Designing a minibinder for a Streptomyces acyl carrier protein

The target is an acyl carrier protein from Streptomyces, with this sequence: MPEQEILDRLAELIREQTEFTGAITADTAFRRDLDMDSLSTVELISATERVFDVLIPYEELDDFGSVGELAGYVAKLRTG

The starting binder has this sequence: SEAERENRQLLRRYRALLEEARDQEPDPEVRAYIEREIDSAMERLEDRARSMSPEEFERRLKRVVYLVLRNADRLAARLERRRRRQ

Predicted structure:
Amino acid sequence: MPEQEILDRLAELIREQTEFTGAITADTAFRRDLDMDSLSTVELISATERVFDVLIPYEELDDFGSVGELAGYVAKLRTG
Amino acid sequence: SEAERENRQLLRRYRALLEEARDQEPDPEVRAYIEREIDSAMERLEDRARSMSPEEFERRLKRVVYLVLRNADRLAARLERRRRRQ
């Protein structure tokens, strides 16, 4: 799955969760631009695991600063 | 219920970890970050204590606490770098 397709799907998940209506790009920051707290971030990661059928390990819950960083990580998990 | 009781006990234990981290943090900006997460994320998670199994609730608690502590560490490091540049 291309990274752009992953990013587009993440954008849909974010809009469902946060009611954010602005543009969501690879550079969109979770805290700065979306004002997400840690629970919202964990919930997005959980939804991401379900949608993409991946497991994001506990210790890999680093501060993904942007939507693009999460998309890149998911793309890496899916290619092994 | 028994599940709700267990979830509230888990919440109290994990909330205490964040409170201790807040209280030991010397930088007021980092302390304020941790306090905001206690006041938002942990309180919102408490509202779910009745509706989740203990397994799922603890998994969420662990992830939230881990992320808050990691973000606090990253913020502290960023602020230390700014001070050294000034």

All structures here are models, and the effects on binding are estimates from them, untested by experiment.

The first trial is R60K+V64R+Y66M, and predicted affinity falls steeply relative to the parent, the best design so far. The variant has no reliable pose, so only the old contacts can guide us. The binder's third helix uses R60 to pair with target E43, V64 to rest on target S38, L39 and V42, and Y66 to cover target Y58, E59 and L61. A long, charged arginine plausibly fits badly in the valine's largely nonpolar site, though any of the swaps could contribute.

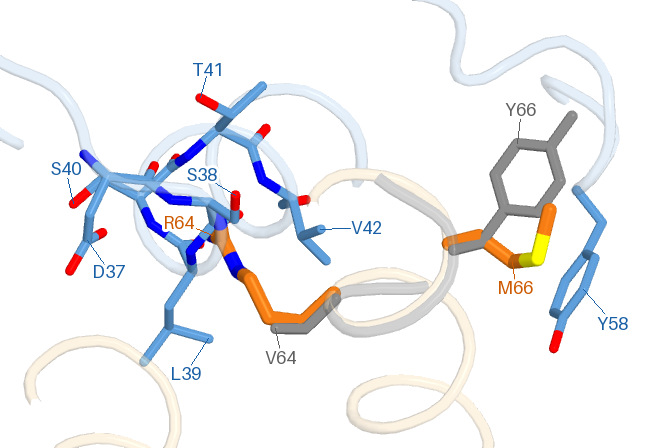
Y66M and V64R laid onto the parent's pose near target S38, L39, V42 and Y58, with old side chains gray, new ones orange and target residues blue. Here and below, any dashes link polar atoms that lie close in one sampled model; the text follows the consensus of the predictions, so the two can differ.

Next, R63L+L75D likely makes a tighter binder, and it becomes the parent. Leucine at 63 keeps the arginine's packing on target V42 and Y58 but gives up L61, the salt bridge to E49 and a hydrogen bond to the I56 backbone. Further along the third helix, where L75 had no steady partner, D75 forms a salt bridge with target R31. Binder N71 and R74 also come against target R31 and D62, respectively, so the gain may come from anchoring this end of the helix.

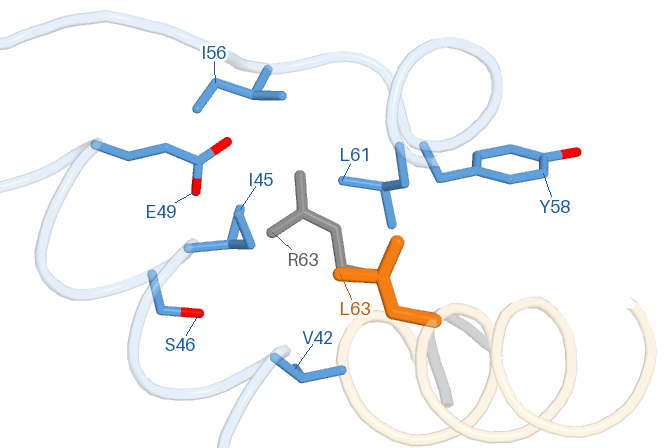
R63L beside target V42, E49, I56, Y58 and L61.

For E37M+S40D, the calculations indicate that complex formation is strongly disfavored, and the parent stays. Both swaps lie in the binder's second helix, where E37 hydrogen bonds to the side chain and backbone of target S38, and S40 to target D37. The new residues make neither link: M37 lies against target L39 and D40 only grazes it. Binder R44 also loses its salt bridge to target D37. Methionine cannot replace those hydrogen bonds, and an aspartate probably repels the acid that serine bonded to.

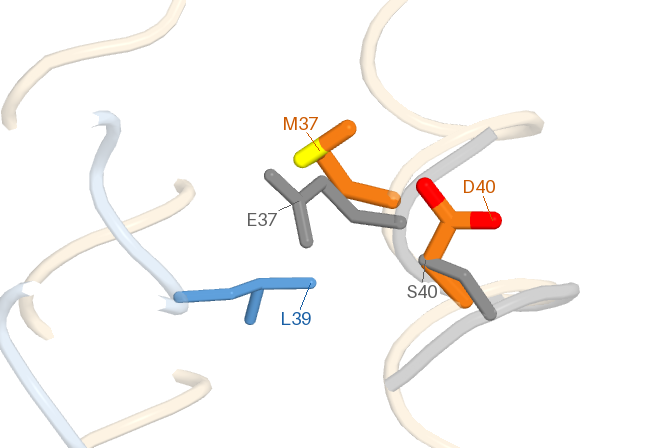
E37M and S40D near target L39, with the old binder laid onto the new pose.

With R59K+K62I+L63S, modeling suggests that the binder gains affinity, and these swaps are carried forward. K59 drops the salt bridge to target E49, and the small S63 touches only V42. However, I62 packs against target Y58, where the lysine had no lasting contact. Binder R60 regains its bridge to target E43, and binder Y66 adds a hydrogen bond to the target's E59 backbone. Isoleucine suits an aromatic neighbor and may take over the packing that position 63 gives up.

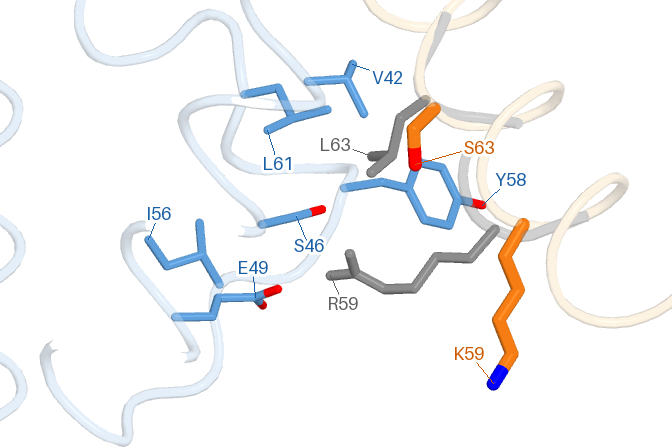
L63S and R59K near target V42, E49, Y58 and L61.

A41V+L67F is likely a setback and is not kept. In the second helix, A41 touches target D37 and L39 and makes a backbone hydrogen bond to D37, whereas valine retains only L39. F67 meets the same target residues as leucine did: S38, T41, L61 and D62. Both swaps add bulk, so crowding is a reasonable guess, but the contacts do not settle it.

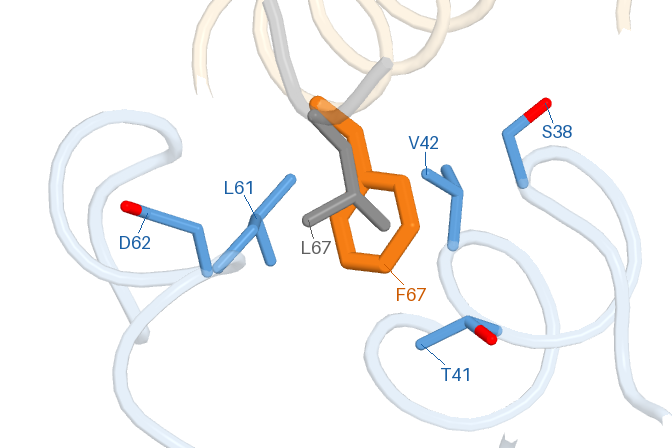
L67F among target S38, T41, V42, L61 and D62.

For R70Y+D75Y, the predicted outcome is a large loss of target engagement. Y70 still lies against target D62 but cannot form the arginine's salt bridge, and Y75 loses hold of target R31. Binder Y33 also leaves R31. Although new salt bridges appear elsewhere, this stretch of the third helix seems to need charges that complement the target's.

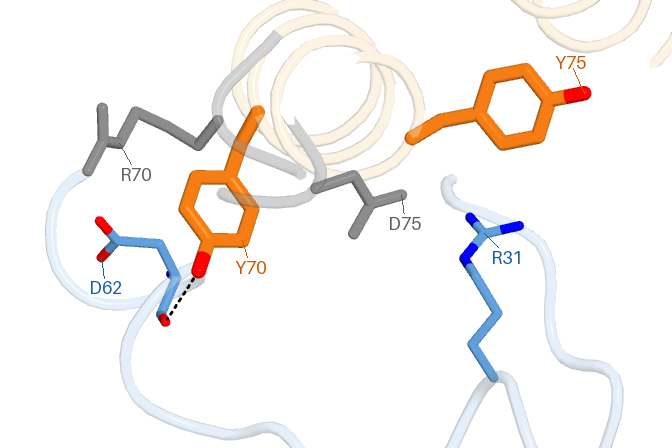
R70Y and D75Y with target R31 and D62.

With R44M+V68T+N71E, predicted affinity falls sharply, and no trustworthy pose emerges. In the parent, binder R44 pairs with target D37, hydrogen bonds to target S40 and lays its chain along L39. Methionine could imitate only that packing, which makes this swap a natural suspect. Still, V68, which brushes target S38, and N71, which rests on target R31, change at the same time.

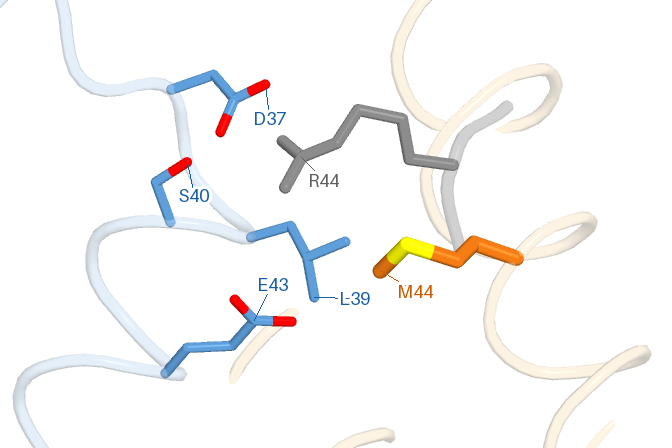
R44M near target D37, L39, S40 and E43.

E37D+R60V likely makes a looser binder, so the parent stands. The binder's shorter acid keeps the hydrogen bonds to target S38 but no longer packs against target D37. V60 loses the bridge to target E43 and scarcely reaches L39 and V42, while binder A41 loses its contacts too. Both replacements may simply be too short.

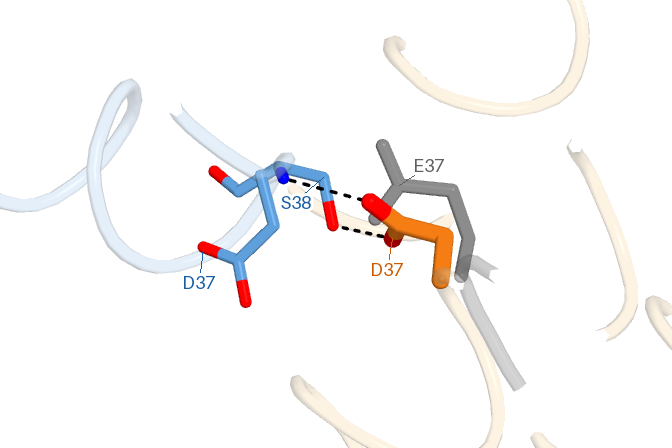
E37D beside target D37 and S38.

For Y33H+L45M, the calculations indicate much less favorable complex formation. Both positions are in the second helix. Y33 packs against target R31, which the smaller histidine hardly touches, while M45 meets target L39 just as leucine did. An aromatic face is a good partner for arginine's flat, charged group, so losing the tyrosine is the more visible cause, though the contacts change little for so large a drop.

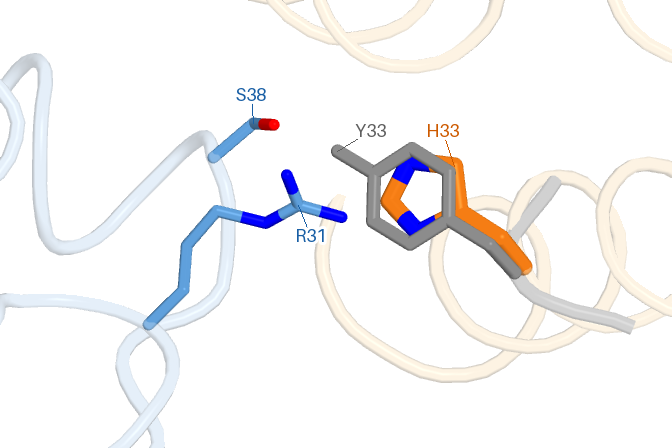
Y33H near target R31 and S38.

After S63E+Y66F, modeling suggests that the binder retains about the same affinity, and the parent is unchanged. E63 adds target L61 to its contact with V42. F66 still covers target Y58 and E59 but, lacking a hydroxyl, loses the hydrogen bond to the E59 backbone. Binder R60 also lets go of target E43. Unless gains and losses cancel, the ring at 66 matters more than its hydroxyl.

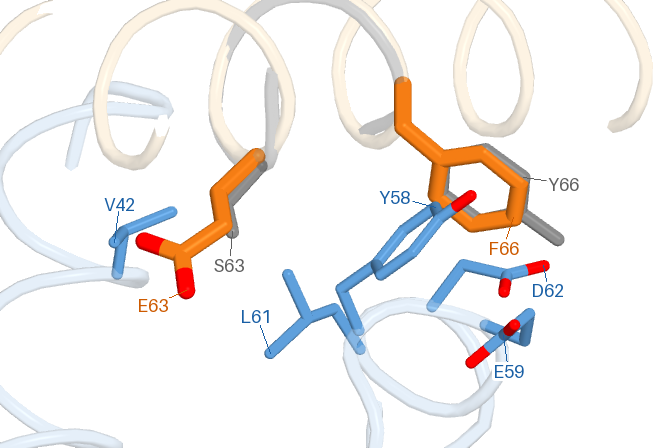
Y66F and S63E near target V42, Y58, E59 and L61.

Y33Q+L67K is likely a major setback. Like histidine before it, Q33 makes only glancing contact with target R31. K67 still touches target S38, T41 and L61 and hydrogen bonds to the L61 backbone, but it stops packing on D62. Placing a charge in the leucine's site may cost more than that bond returns, although the loss of Y33 could also account for the result.

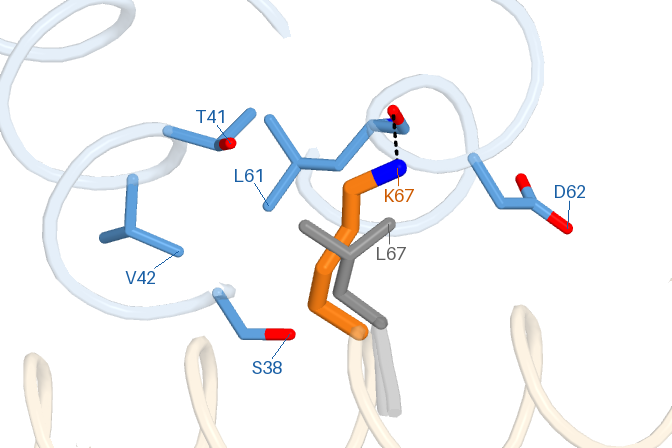
L67K among target S38, T41, L61 and D62.

For Y33N+Y66F+D75G, the computed outcome is a heavy loss of engagement. Neither N33 nor G75 holds target R31, and binder N71 slips off it as well; a new bridge to it from binder E37 apparently cannot compensate. F66 keeps its packing on target Y58 and E59, as it did when tolerated alongside S63E. That points toward the swaps around R31, with glycine perhaps also weakening the helix.

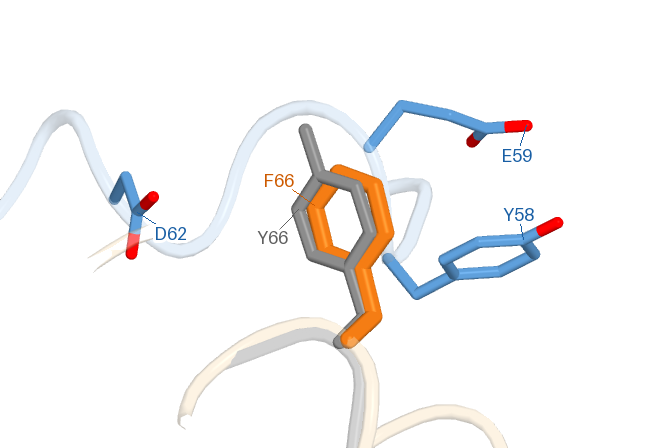
Y66F beside target Y58, E59 and D62.

In the A41E+Y66L+R74Q variant, predicted affinity falls far below the parent's, and the model cannot place the binder with confidence. The old contacts suggest several hazards. E41 would bring a negative charge up to target D37, L66 removes the ring that covers target Y58 and E59, and Q74 cannot preserve the salt bridge to target D62.

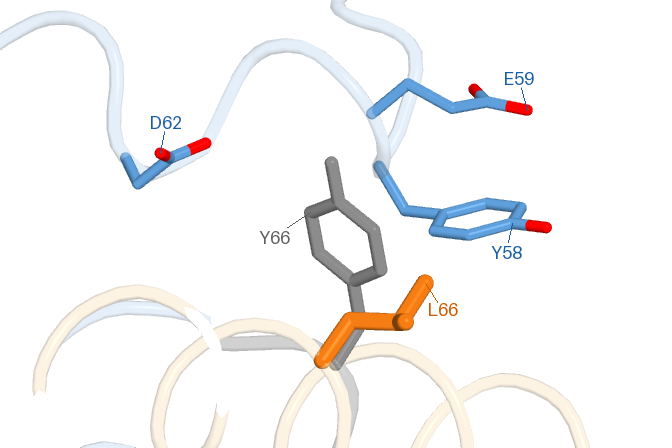
Y66L laid onto the parent's pose near target Y58, E59 and D62.

V68Q+R74Y likely makes a much looser binder, again without a dependable pose. Tyrosine removes the positive charge with which binder R74 pairs with target D62, echoing the previous trial. V68 only skims target S38, but a longer, polar glutamine could disturb the nearby packing, so the charge may not be the whole explanation.

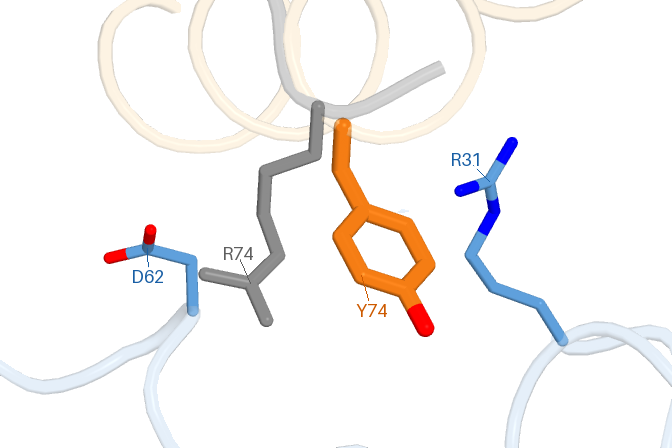
R74Y laid onto the parent's pose near target R31 and D62.

For R60M+R74K, the calculations indicate more favorable complex formation, and this variant becomes the parent. M60 gives up target E43 and V42 but keeps packing on L39, which the shorter valine barely reached. K74 preserves the packing and salt bridge with target D62 and adds a hydrogen bond to its backbone. Unlike glutamine or tyrosine, lysine keeps the positive charge, and its extra bond may help, though neither swap is tested alone.

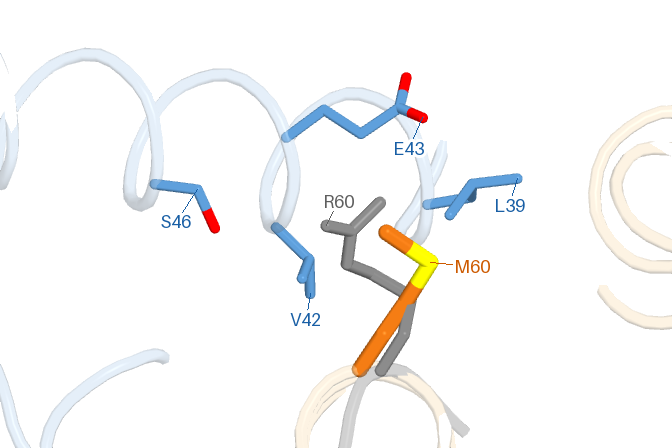
R60M near target L39, V42, E43 and S46.

With Y33Q+R44H+K74N, modeling suggests that the binder loses much of its affinity. Q33 again has little contact with target R31. H44 stays on target L39 but loses the bridge to D37 and the hydrogen bond to S40, while N74 hardly reaches target D62. Binder M60 also leaves L39. Short, largely neutral side chains seem poor substitutes opposite these charged residues.

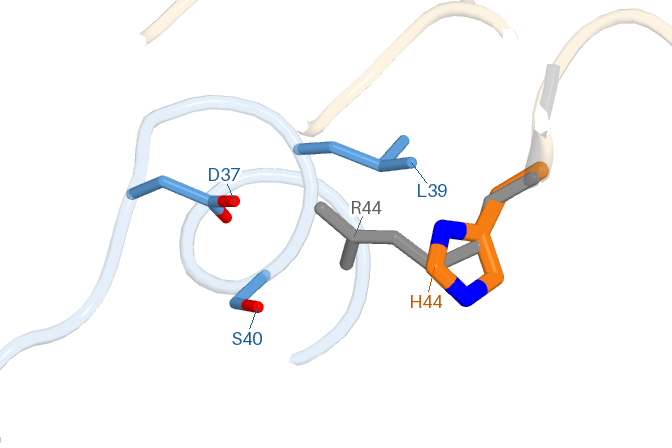
R44H near target D37, L39 and S40.

S63K+L67K+R70Y is likely a severe setback. K63 touches target V42 as serine did. K67 bonds to the target's L61 backbone but now packs only on S38, and Y70 again forfeits the salt bridge to target D62. Binder I62 and Y33 also come away from target Y58 and R31, respectively. The changes at 67 and 70 are the likelier causes, since each appeared in an earlier large loss.

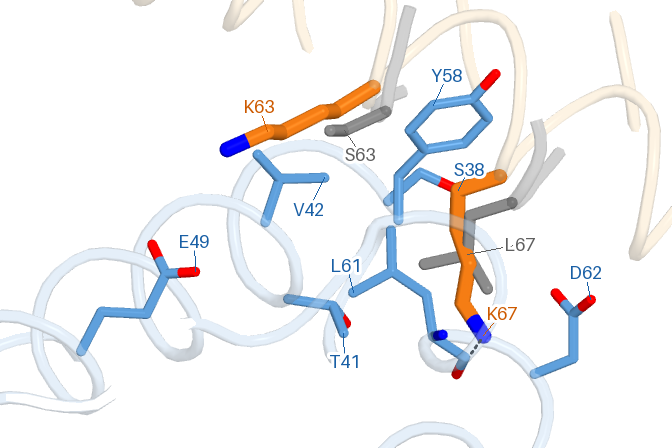
L67K and S63K near target S38, T41, V42, L61 and D62.

The best design overall is therefore the one made by R60M+R74K. It differs from the start by R59K+R60M+K62I+R63S+R74K+L75D, has a confidently modeled interface and is predicted to bind far better. Its sequence is: SEAERENRQLLRRYRALLEEARDQEPDPEVRAYIEREIDSAMERLEDRARSMSPEEFEKMLISVVYLVLRNADKDAARLERRRRRQ

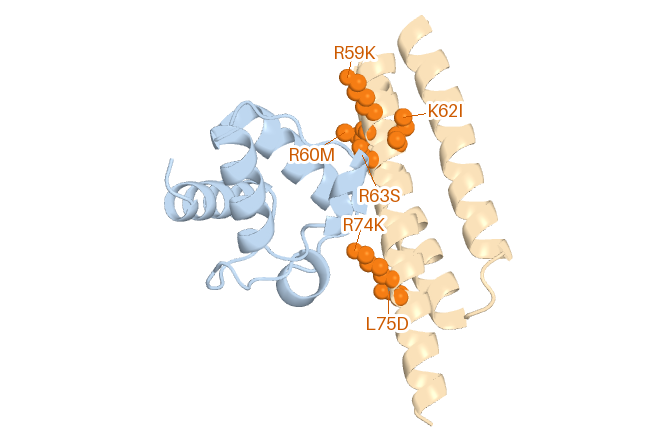
The whole final complex, with the target pale blue, the binder pale orange and the side chains that differ from the start as orange spheres.

The predictions favor a binder that covers the target's nonpolar patch and matches the charges around it, with the caution that every trial changed several residues together. Over target L39 and V42, they favor nonpolar binder side chains: a small A41, L45, M60 and V64. Binder L67 fills the site among target S38, T41, L61 and D62, while I62 and an aromatic ring at 66 cover target Y58. Position 63 appears flexible, and the salt bridges to target E49, along with the one from position 60 to E43, appear dispensable.

Around that patch, the models favor positive binder residues at 70 and 74 for target D62, and Y33 with an acid at 75 for target R31. They also favor binder R44 and S40 facing target D37, and binder E37 bonding to target S38. The changes to avoid, on these predictions, are neutralizing those salt bridges, replacing Y33 with a smaller polar residue, putting acids at binder positions 40 or 41, and adding charge or bulk at 64 or 67.